# A nanobody on the helical face of a CZB domain

## The surface being covered

The nanobody covers a mostly helical surface of the target, a CZB domain-containing protein from Campylobacterales. CZB domains are zinc-binding modules found in bacterial chemotaxis proteins. One target helix contributes Leu3, Ala4, Asp7, Ile10, Trp11 and Asn14; another stretch of helix offers Arg35, Leu36, Lys38, Trp39, Asp44 and Arg47. Leu104 and Leu108 come from a later helix, and loops add Phe26, Val29, Cys34 and Phe49. The surface is therefore greasy and aromatic in places, with charged residues between.

Structures and binding effects alike were computed, the latter from how a structure prediction model scored each interface; nothing was measured.

Target sequence: MSLAKLDHIIWKVNTYLSVIEGKEVFNFVDYHNCRLGKWYYEGDGKRGFSKVLSYKDLETPHSDVHNATKLIFDVLKSSPEDIKEIEKHLIAMEESSKKVFEVLDKILQEKDETLN

Starting nanobody sequence: DVQLVESGGGLVQPGGSLRLSCAYSGSSYPPDTVDWYRQAPGKERELVAGISRPFLVDADSTNYADSVKGRFTISRDSAKNTVYLQMNSLKPEDTAVYYCNALVFVGIQSYNYWGQGTQVTVSS

Computed backbone of the complex, before any changes:
């Protein structure tokens, strides 16, 4: 399990815990400033993987995971009884998270092929 | 209290070698990335080399500015909490103050820490 995937599992767990607690249990960090964001925009992702075909495909699903959590936090503050709205954003988070994992796997595979 | 201390700078003739050290302390978390930057008089600070712990691939990741590839090597000794920059085949244009920067995550929050810098002078 890469640290990239583990971070996203932890992010989702903390989002679910926030729903259970009815409040933010962690401070929101936008997608540029989490560990994956730093890797992508400022770090080794940009420097070493930017020529990999699927690299550009990571940004949107990654930002969508963060946005889904932000929308959940907004609902928890304004309309915590709106369970259907919270559920809608959780579904969006899970779909985007699945895409992130798929794209990370493709990036790894394509990096190995590029080195050959 | 995170602290970075650079050492190993000095005066060297063209073609010579130096090894810079960046020792980090004061955190329960090892840095995710340690980068070396340099700044020559009248110029902007520029990235020279970086080393990152395993994140997507299961190995340390290194990167270099084009101007130093093949001459400089970055490495890490985790047991000593130290990152090294081996500088070979030094040129007058390598003259600068060299700084290390550490990117440290505490949970999901990130912090950048800078050392005070060490002078490298390449002159006849």
């Amino acid at each position: 399990m890469s640290l990239a995937k583990l971070d996203h599992i932890i992010w989702k767990v903390n989002t679910y815990l926030s729903v259970i607690e009815g409040k933010e249990v962690f401070n929101f960090v936008d997608y540029h400033n989490c560990r994956l964001g730093k890797w992508y925009y400022e770090g080794d992702g940009k420097r070493g993987f930017s020529k990999v075909l699927s690299y550009k495909d990571l940004e949107t699903p990654h930002s969508d995971v963060h946005n889904a959590t932000k929308l959940i936090f907004d609902v928890l503050k304004s309309s915590p009884e709106d369970i259907k709205e919270i559920e809608k954003h959780l579904i969006a988070m899970e779909e985007s998270s699945k895409k992130v994992f798929e794209v990370l796997d493709k990036i790894l595979q394509e990096k190995d092929e590029t080195l050959n | 209290d995170v602290q970075l201390v650079e050492s190993g700078g000095g005066l060297v003739q063209p073609g010579g070698s130096l090894r810079l050290s960046c020792a980090y302390s004061g955190s329960s978390y090892p840095p995710d990335t340690v980068d070396w930057y340099r700044q020559a008089p009248g110029k902007e600070r520029e990235l020279v080399a970086g080393i990152s712990r395993p994140f997507l691939v299961d190995a340390d990741s290194t990167n270099y500015a084009d101007s130093v590839k093949g001459r400089f090597t970055i490495s890490r000794d985790s047991a000593k909490n130290t990152v090294y920059l081996q500088m070979n085949s030094l040129k007058p244009e390598d003259t600068a103050v060299y700084y290390c920067n550490a990117l440290v995550f505490v949970g999901i929050q990130s912090y950048n820490y800078w050392g005070q810098g060490t002078q490298v002078t390449v002159s006849s």

Residues are numbered sequentially along each chain, not by an antibody scheme. In the starting model, binder Phe55 in CDR2 lay on target Leu3, Ala4, Arg35, Leu36 and Trp39, while binder Asp32 and Asp35 in CDR1 formed salt bridges with target Arg35 and Arg47. In CDR3, binder Phe105 and Ile108 packed against the target. This design was the first parent.

## CDR1 and CDR2 over the helices

The first variant combined three replacements: Asp35 to Ile in CDR1, and Phe55 to Tyr and Leu56 to Gly in CDR2. It was predicted to weaken binding greatly, so the parent stayed. Asp35 had paired with target Arg47, Phe55 had covered the Leu3 to Trp39 patch, and Leu56 had packed on target Trp39, Phe49 and Leu104. The model could not place the variant with confidence. Isoleucine has no charge to offer Arg47, which may have contributed, but the three effects cannot be separated.

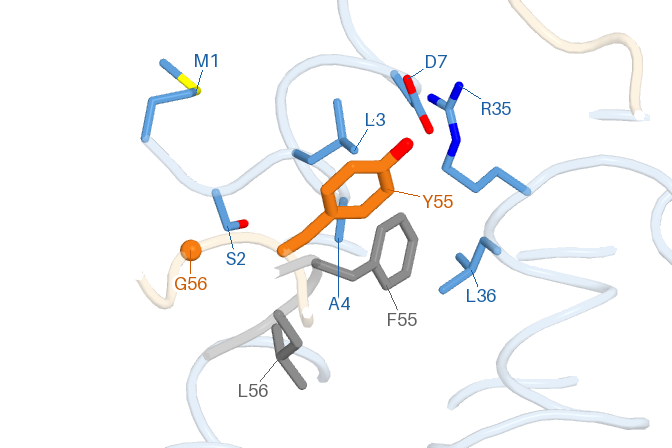
Binder Phe55 to Tyr and Leu56 to Gly, laid onto the earlier design's pose, with old side chains gray, new ones orange and target residues including Leu3, Ala4, Arg35 and Leu36 blue. These views use one predicted model apiece and draw its polar contacts as dashes; the description keeps to bonds found in a majority of the models.

The next variant paired Pro54 to Phe in CDR2 with Phe105 to Gln in CDR3. It was predicted to destabilize the complex severely, and the parent was kept. Pro54 had only grazed target Leu3, whereas Phe105 had packed on target Cys34, Arg35 and Lys38. No reliable placement emerged for either new residue. Losing an aromatic ring at 105 for a polar side chain is a plausible contributor, though the pair was tried only together.

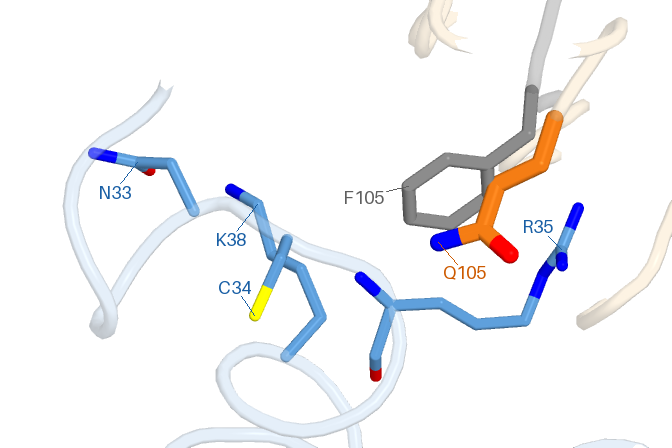
Binder Phe105 to Gln, laid onto the earlier design's pose, near target Asn33, Cys34, Arg35 and Lys38.

A single CDR2 replacement followed, Ser52 to Thr. It was predicted to strengthen binding and became the new parent. Ser52 had hydrogen-bonded to target Asp44; Thr52 packed against that same aspartate instead. Threonine's extra methyl group probably provides the added packing surface.

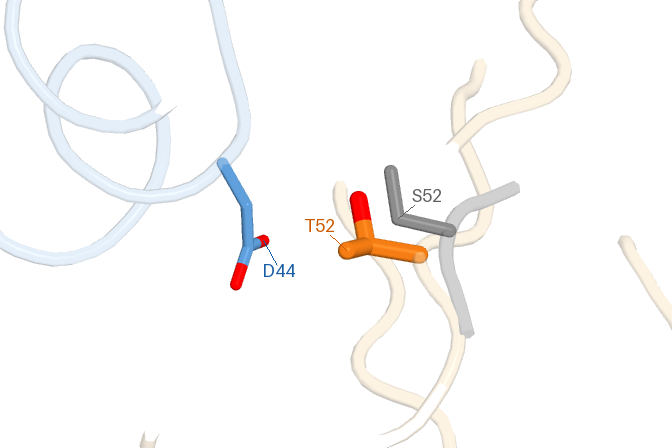
Binder Ser52 to Thr beside target Asp44.

## CDR3 along Trp11, Phe26 and Lys38

Two CDR3 replacements came next, Ile108 to Phe and Ser110 to Pro. Together they were predicted to stabilize the complex, and both were carried forward. Ile108 had packed on target Trp11, Phe26 and Val29; Phe108 reached Ile10, Trp11, Asn14 and Phe26. Pro110 packed on target Asn33 and Lys38, which Ser110 had scarcely met. Elsewhere, binder Asn63 and Gln109 gained hydrogen bonds to Arg47 and the backbone of Asn27, while Asp35 and Leu47 lost their contacts with Arg47. A larger aromatic side chain suits the Trp11 and Phe26 area, a likely but unproven source of the gain.

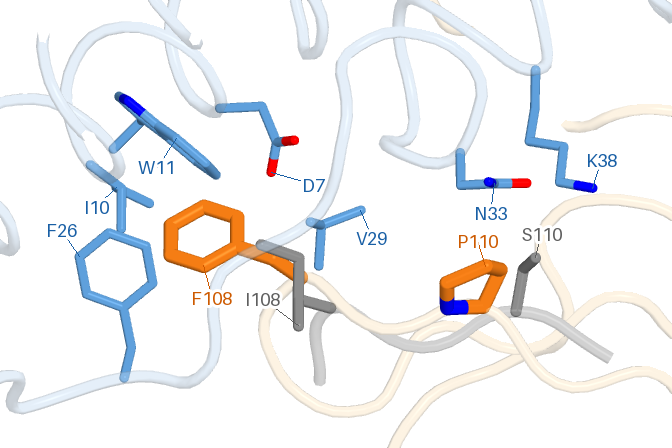
Binder Ile108 to Phe and Ser110 to Pro near target Ile10, Trp11, Phe26, Asn33 and Lys38.

From that parent, a variant carried Arg53 to Trp and Leu56 to Val in CDR2, with Phe108 to Tyr in CDR3. The modelled interaction got stronger, and all three replacements entered the parent. Arg53 had sat near target Arg35, a like charge; Trp53 made no steady contact. Val56 kept target Trp39, Leu104 and Leu108, gained Ala4 and gave up Phe49. Tyr108 packed on target Trp11, Phe26 and Val29 and hydrogen-bonded to Asn14 and the backbone of Trp11. Asp35 and Leu47 regained Arg47, and Phe55 added Asp7. Removing the like charge may have helped, but the gain belongs to the set.

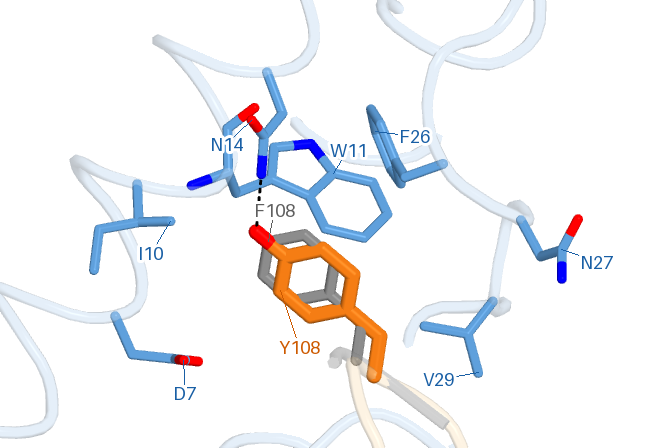
Binder Phe108 to Tyr among target Trp11, Asn14, Phe26 and Val29.

Phe105 to Tyr, also in CDR3, was then tested alone. It was predicted to weaken binding by a wide margin, so Phe105 stayed in the parent. Tyr105 still packed on target Cys34 and Arg35 but lost Lys38. Pro110 also lost Lys38, and Asp35 and Leu47 both let go of Arg47. The added hydroxyl may be poorly suited to a position that works by packing.

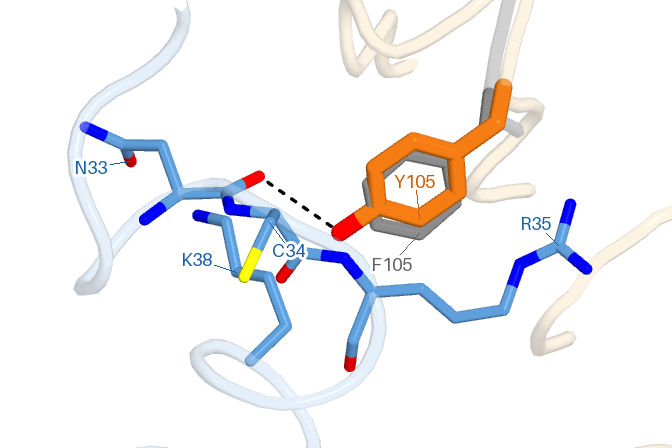
Binder Phe105 to Tyr near target Asn33, Cys34, Arg35 and Lys38.

## The Phe55 and Val56 patch

The next variant made one CDR2 replacement, Phe55 to Leu. It was predicted to weaken binding, plainly though not drastically, and the parent was unchanged. Leu55 kept the backbone hydrogen bonds to target Leu3 and Ala4 and still packed on Leu3, Ala4, Arg35 and Trp39. It lost Asp7 and Leu36, and neighbouring Val56 lost Ala4. The smaller, non-aromatic side chain probably covers too little of this patch.

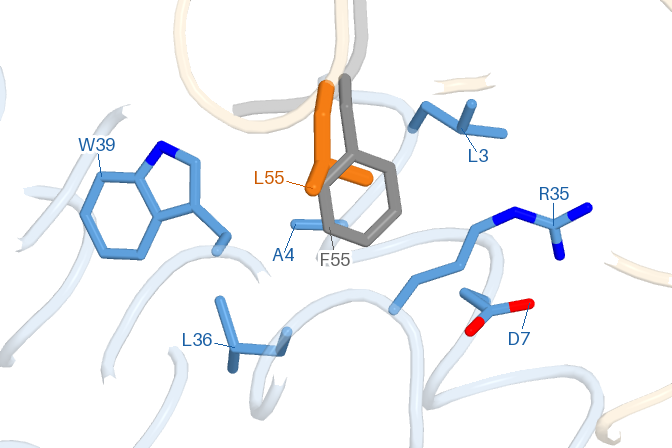
Binder Phe55 to Leu over target Leu3, Ala4, Asp7, Arg35, Leu36 and Trp39.

Three replacements were then combined: Trp53 to Arg, Val56 to Leu and Tyr108 to Ile. The complex was predicted to be strongly destabilized, and the parent held. The whole pose shifted. Arg53 again put a like charge near target Arg35, and Leu56 exchanged Ala4 and Leu104 for Met1 and Phe49. Ile108 packed on target Asp7, Ile10, Trp11 and Phe26, without tyrosine's hydrogen bonds. Asp35 and Leu47 lost Arg47, and Thr52 lost Asp44. Isoleucine's lack of a polar group may explain part of the drop, but the set cannot be divided.

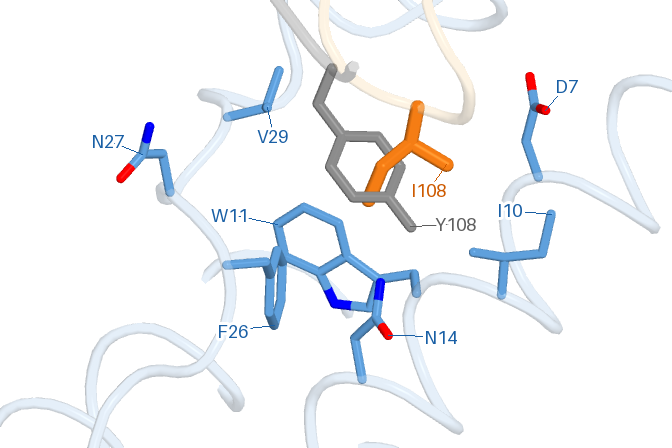
Binder Tyr108 to Ile near target Asp7, Ile10, Trp11, Asn14 and Phe26.

Another CDR2 variant joined Phe55 to Trp with Val56 to Tyr. Its modelled interaction was far weaker, and the parent remained. Phe55 and Val56 had jointly covered target Leu3, Ala4, Leu36, Trp39, Leu104 and Leu108, but the new pair had no dependable placement. Two larger side chains next to each other may simply be too bulky here.

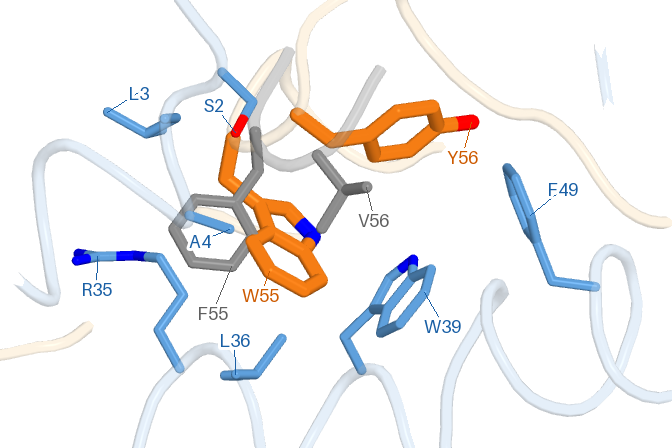
Binder Phe55 to Trp and Val56 to Tyr near target Leu3, Ala4, Arg35, Trp39 and Phe49.

Val56 to Tyr appeared again, now with Tyr108 to Met in CDR3. This too was predicted to weaken binding severely, leaving the parent as it was. The model gave no trustworthy position for either residue. Methionine cannot replace tyrosine's hydrogen bonds to target Asn14 and the Trp11 backbone, a possible factor alongside the bulk at 56.

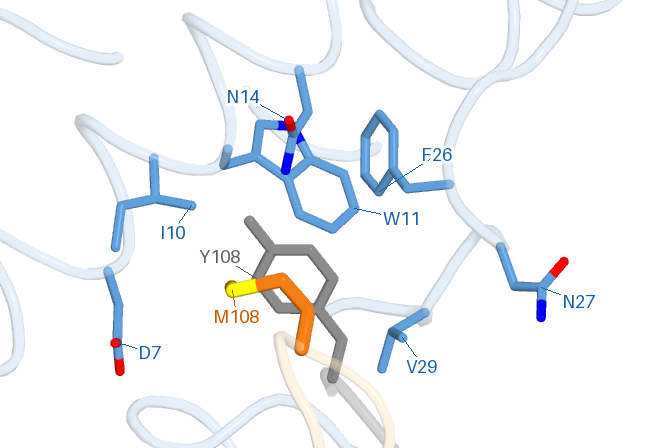
Binder Tyr108 to Met near target Ile10, Trp11, Asn14, Phe26 and Val29.

## The charged edge: Lys38, Asp44 and Arg47

Leu103 to Glu was a lone replacement in CDR3. It was predicted to destabilize the complex markedly, so Leu103 was retained. Leucine had packed on target Lys38; glutamate formed a salt bridge with it. Meanwhile, Asp35 and Leu47 lost Arg47. The gained charge pair would be expected to help, so the local contacts do not explain the size of the loss.

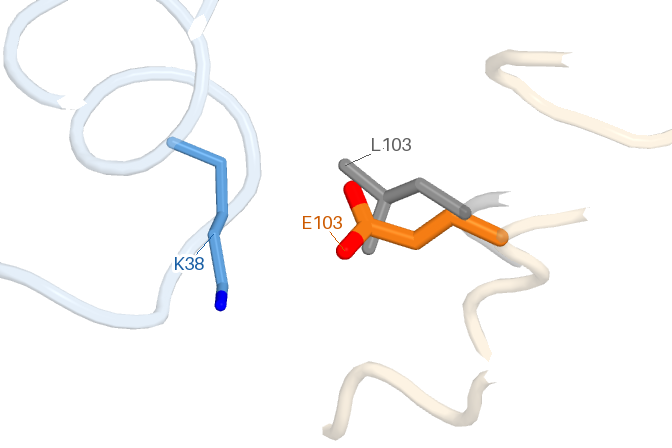
Binder Leu103 to Glu beside target Lys38.

The following variant changed Asp35 to Trp in CDR1 and Thr52 to Lys in CDR2. Predicted binding fell sharply, and neither replacement was kept. The parent's salt bridge to target Arg47 and packing on target Asp44 had no confident substitute in the model. Tryptophan cannot supply the negative charge that paired with Arg47, one possible reason among others.

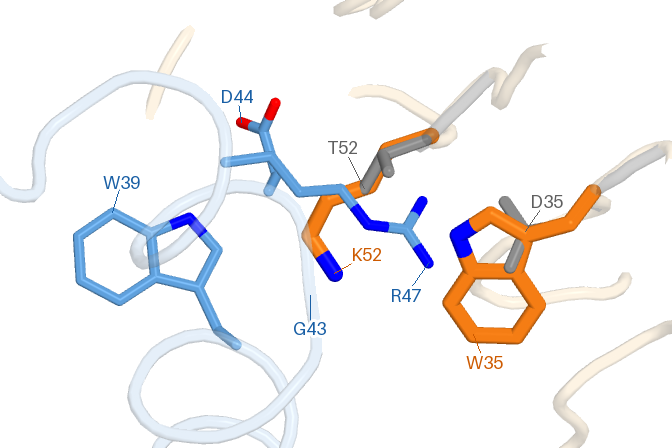
Binder Asp35 to Trp and Thr52 to Lys, laid onto the earlier design's pose, near target Trp39, Asp44 and Arg47.

Thr52 to Tyr, Phe55 to Pro and Leu103 to Tyr were tried together across CDR2 and CDR3. The variant was predicted to bind much more weakly, and the parent stood. None of the three could be placed with assurance. Proline has no aromatic ring to cover the patch that Phe55 occupied, which may have mattered, but no single replacement can be blamed.

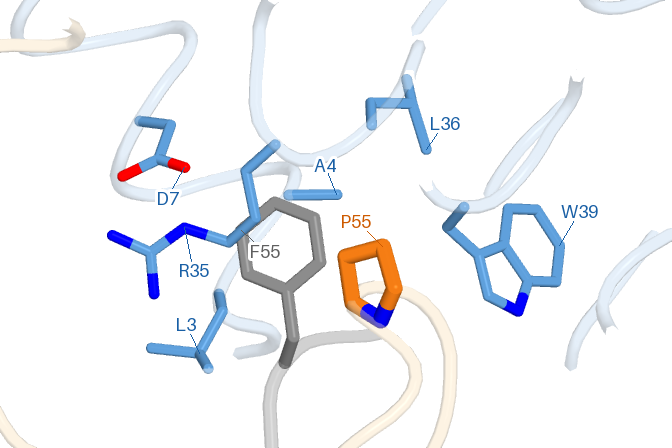
Binder Phe55 to Pro near target Leu3, Ala4, Asp7, Arg35, Leu36 and Trp39.

## Around Arg35 and its neighbours

Phe105 to Tyr returned, this time with Tyr108 to Leu, both in CDR3. The pair was predicted to weaken binding heavily, and the parent was retained. Tyr105 hydrogen-bonded to the backbone of target Asn33, Cys34 and Arg35, yet lost Lys38. Leu108 packed on target Asp7, Ile10, Trp11 and Phe26 but made no hydrogen bond. Ser61 gained packing on Asp44, while Asp35 and Leu47 lost Arg47 and Phe55 lost its backbone bond to Ala4. Since Tyr105 alone had already done great harm, the share due to Leu108 is unclear.

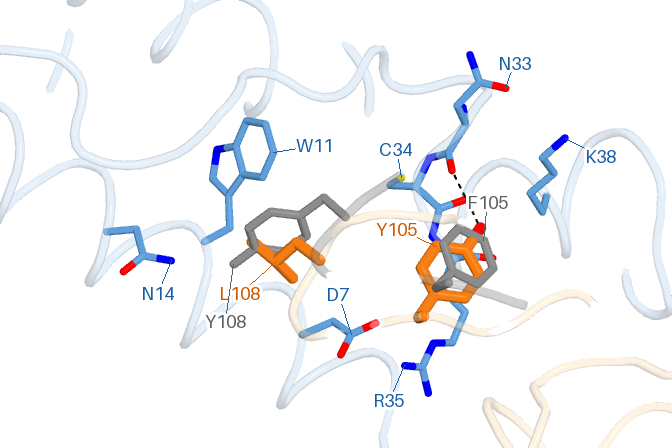
Binder Phe105 to Tyr and Tyr108 to Leu near target Trp11, Asn14, Cys34, Arg35 and Lys38.

A further variant made Asp32 to His and Asp35 to Glu in CDR1, plus Tyr108 to Val in CDR3. It was predicted to destabilize the complex strongly, so the parent did not change. The model lost confidence in all three positions. Histidine lacks the negative charge that Asp32 offered target Arg35, a likely but unisolated cost; Glu35 kept its charge, so charge alone does not account for that position.

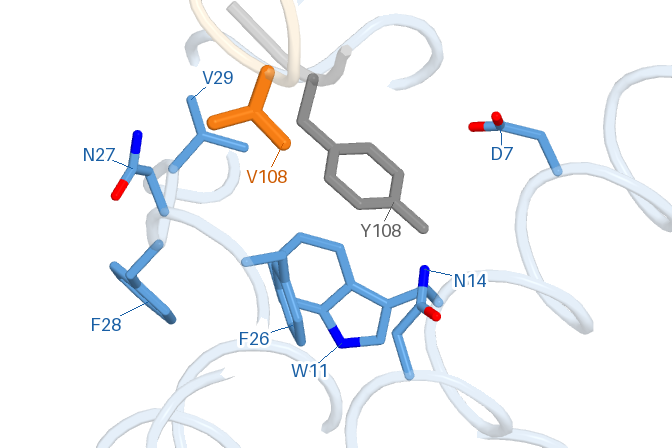
Binder Tyr108 to Val, laid onto the earlier design's pose, near target Trp11, Asn14, Phe26 and Val29.

Phe55 to Leu was also combined with Leu103 to Asp. The modelled interaction became far weaker, and the parent was kept. Leu55 again lost target Asp7 and Leu36, and Val56 lost Ala4. Asp103 made no steady contact, and Asp35 lost its salt bridge with Arg47. Leu55 alone had cost less, so exchanging a greasy side chain for a charged one at 103 probably added to the damage.

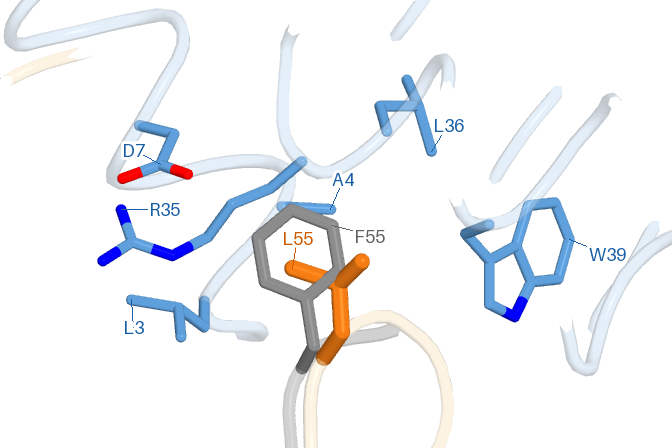
Binder Phe55 to Leu near target Leu3, Ala4, Asp7, Arg35, Leu36 and Trp39.

## The resulting complex

The overall best design was the parent carrying Thr52, Trp53, Val56, Tyr108 and Pro110. It was predicted to bind far more strongly than the starting nanobody, with a confident modelled interface.

Final nanobody sequence: DVQLVESGGGLVQPGGSLRLSCAYSGSSYPPDTVDWYRQAPGKERELVAGITWPFVVDADSTNYADSVKGRFTISRDSAKNTVYLQMNSLKPEDTAVYYCNALVFVGYQPYNYWGQGTQVTVSS

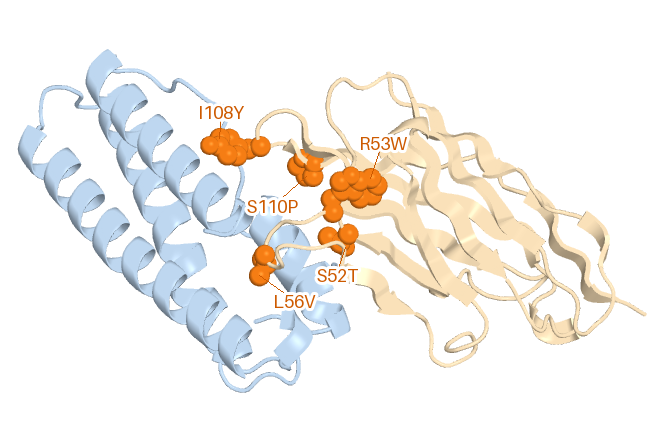
The whole final complex, with the target pale blue, the binder pale orange and the side chains that differ from the start shown as orange spheres.

## What this target wants from a binder

The predictions favor an aromatic, nonpolar anchor at two binder positions. Phe55 covers target Leu3, Ala4, Leu36 and Trp39; leucine alone was worse, and tyrosine, tryptophan and proline appeared only in combinations that failed. Phe105 covers target Cys34, Arg35 and Lys38; tyrosine alone was much worse, even though it differs by only a hydroxyl.

At 108, beside target Trp11 and Phe26, the best choice was tyrosine, which combines a ring with hydrogen bonding. Phenylalanine came in with one improvement, while isoleucine, leucine, methionine and valine all came with losses, but always alongside other replacements. Position 56 seems to want a modest greasy side chain such as valine; glycine and tyrosine appeared only in failed combinations.

Position 103 favors leucine over acids, despite the nearby target Lys38. Threonine at 52 is the clearest small gain in side-chain size, whereas lysine and tyrosine there were never tested alone. Keeping Asp32 and Asp35 opposite target Arg35 and Arg47 looks prudent, though their replacements were always combined with others, and one improved variant lacked the Asp35 salt bridge. Avoiding a positive charge at 53, near target Arg35, is also reasonable but not isolated. Finally, a new contact is no guarantee: both the salt bridge from Glu103 and the hydrogen bonds from Tyr105 came with much weaker predicted binding.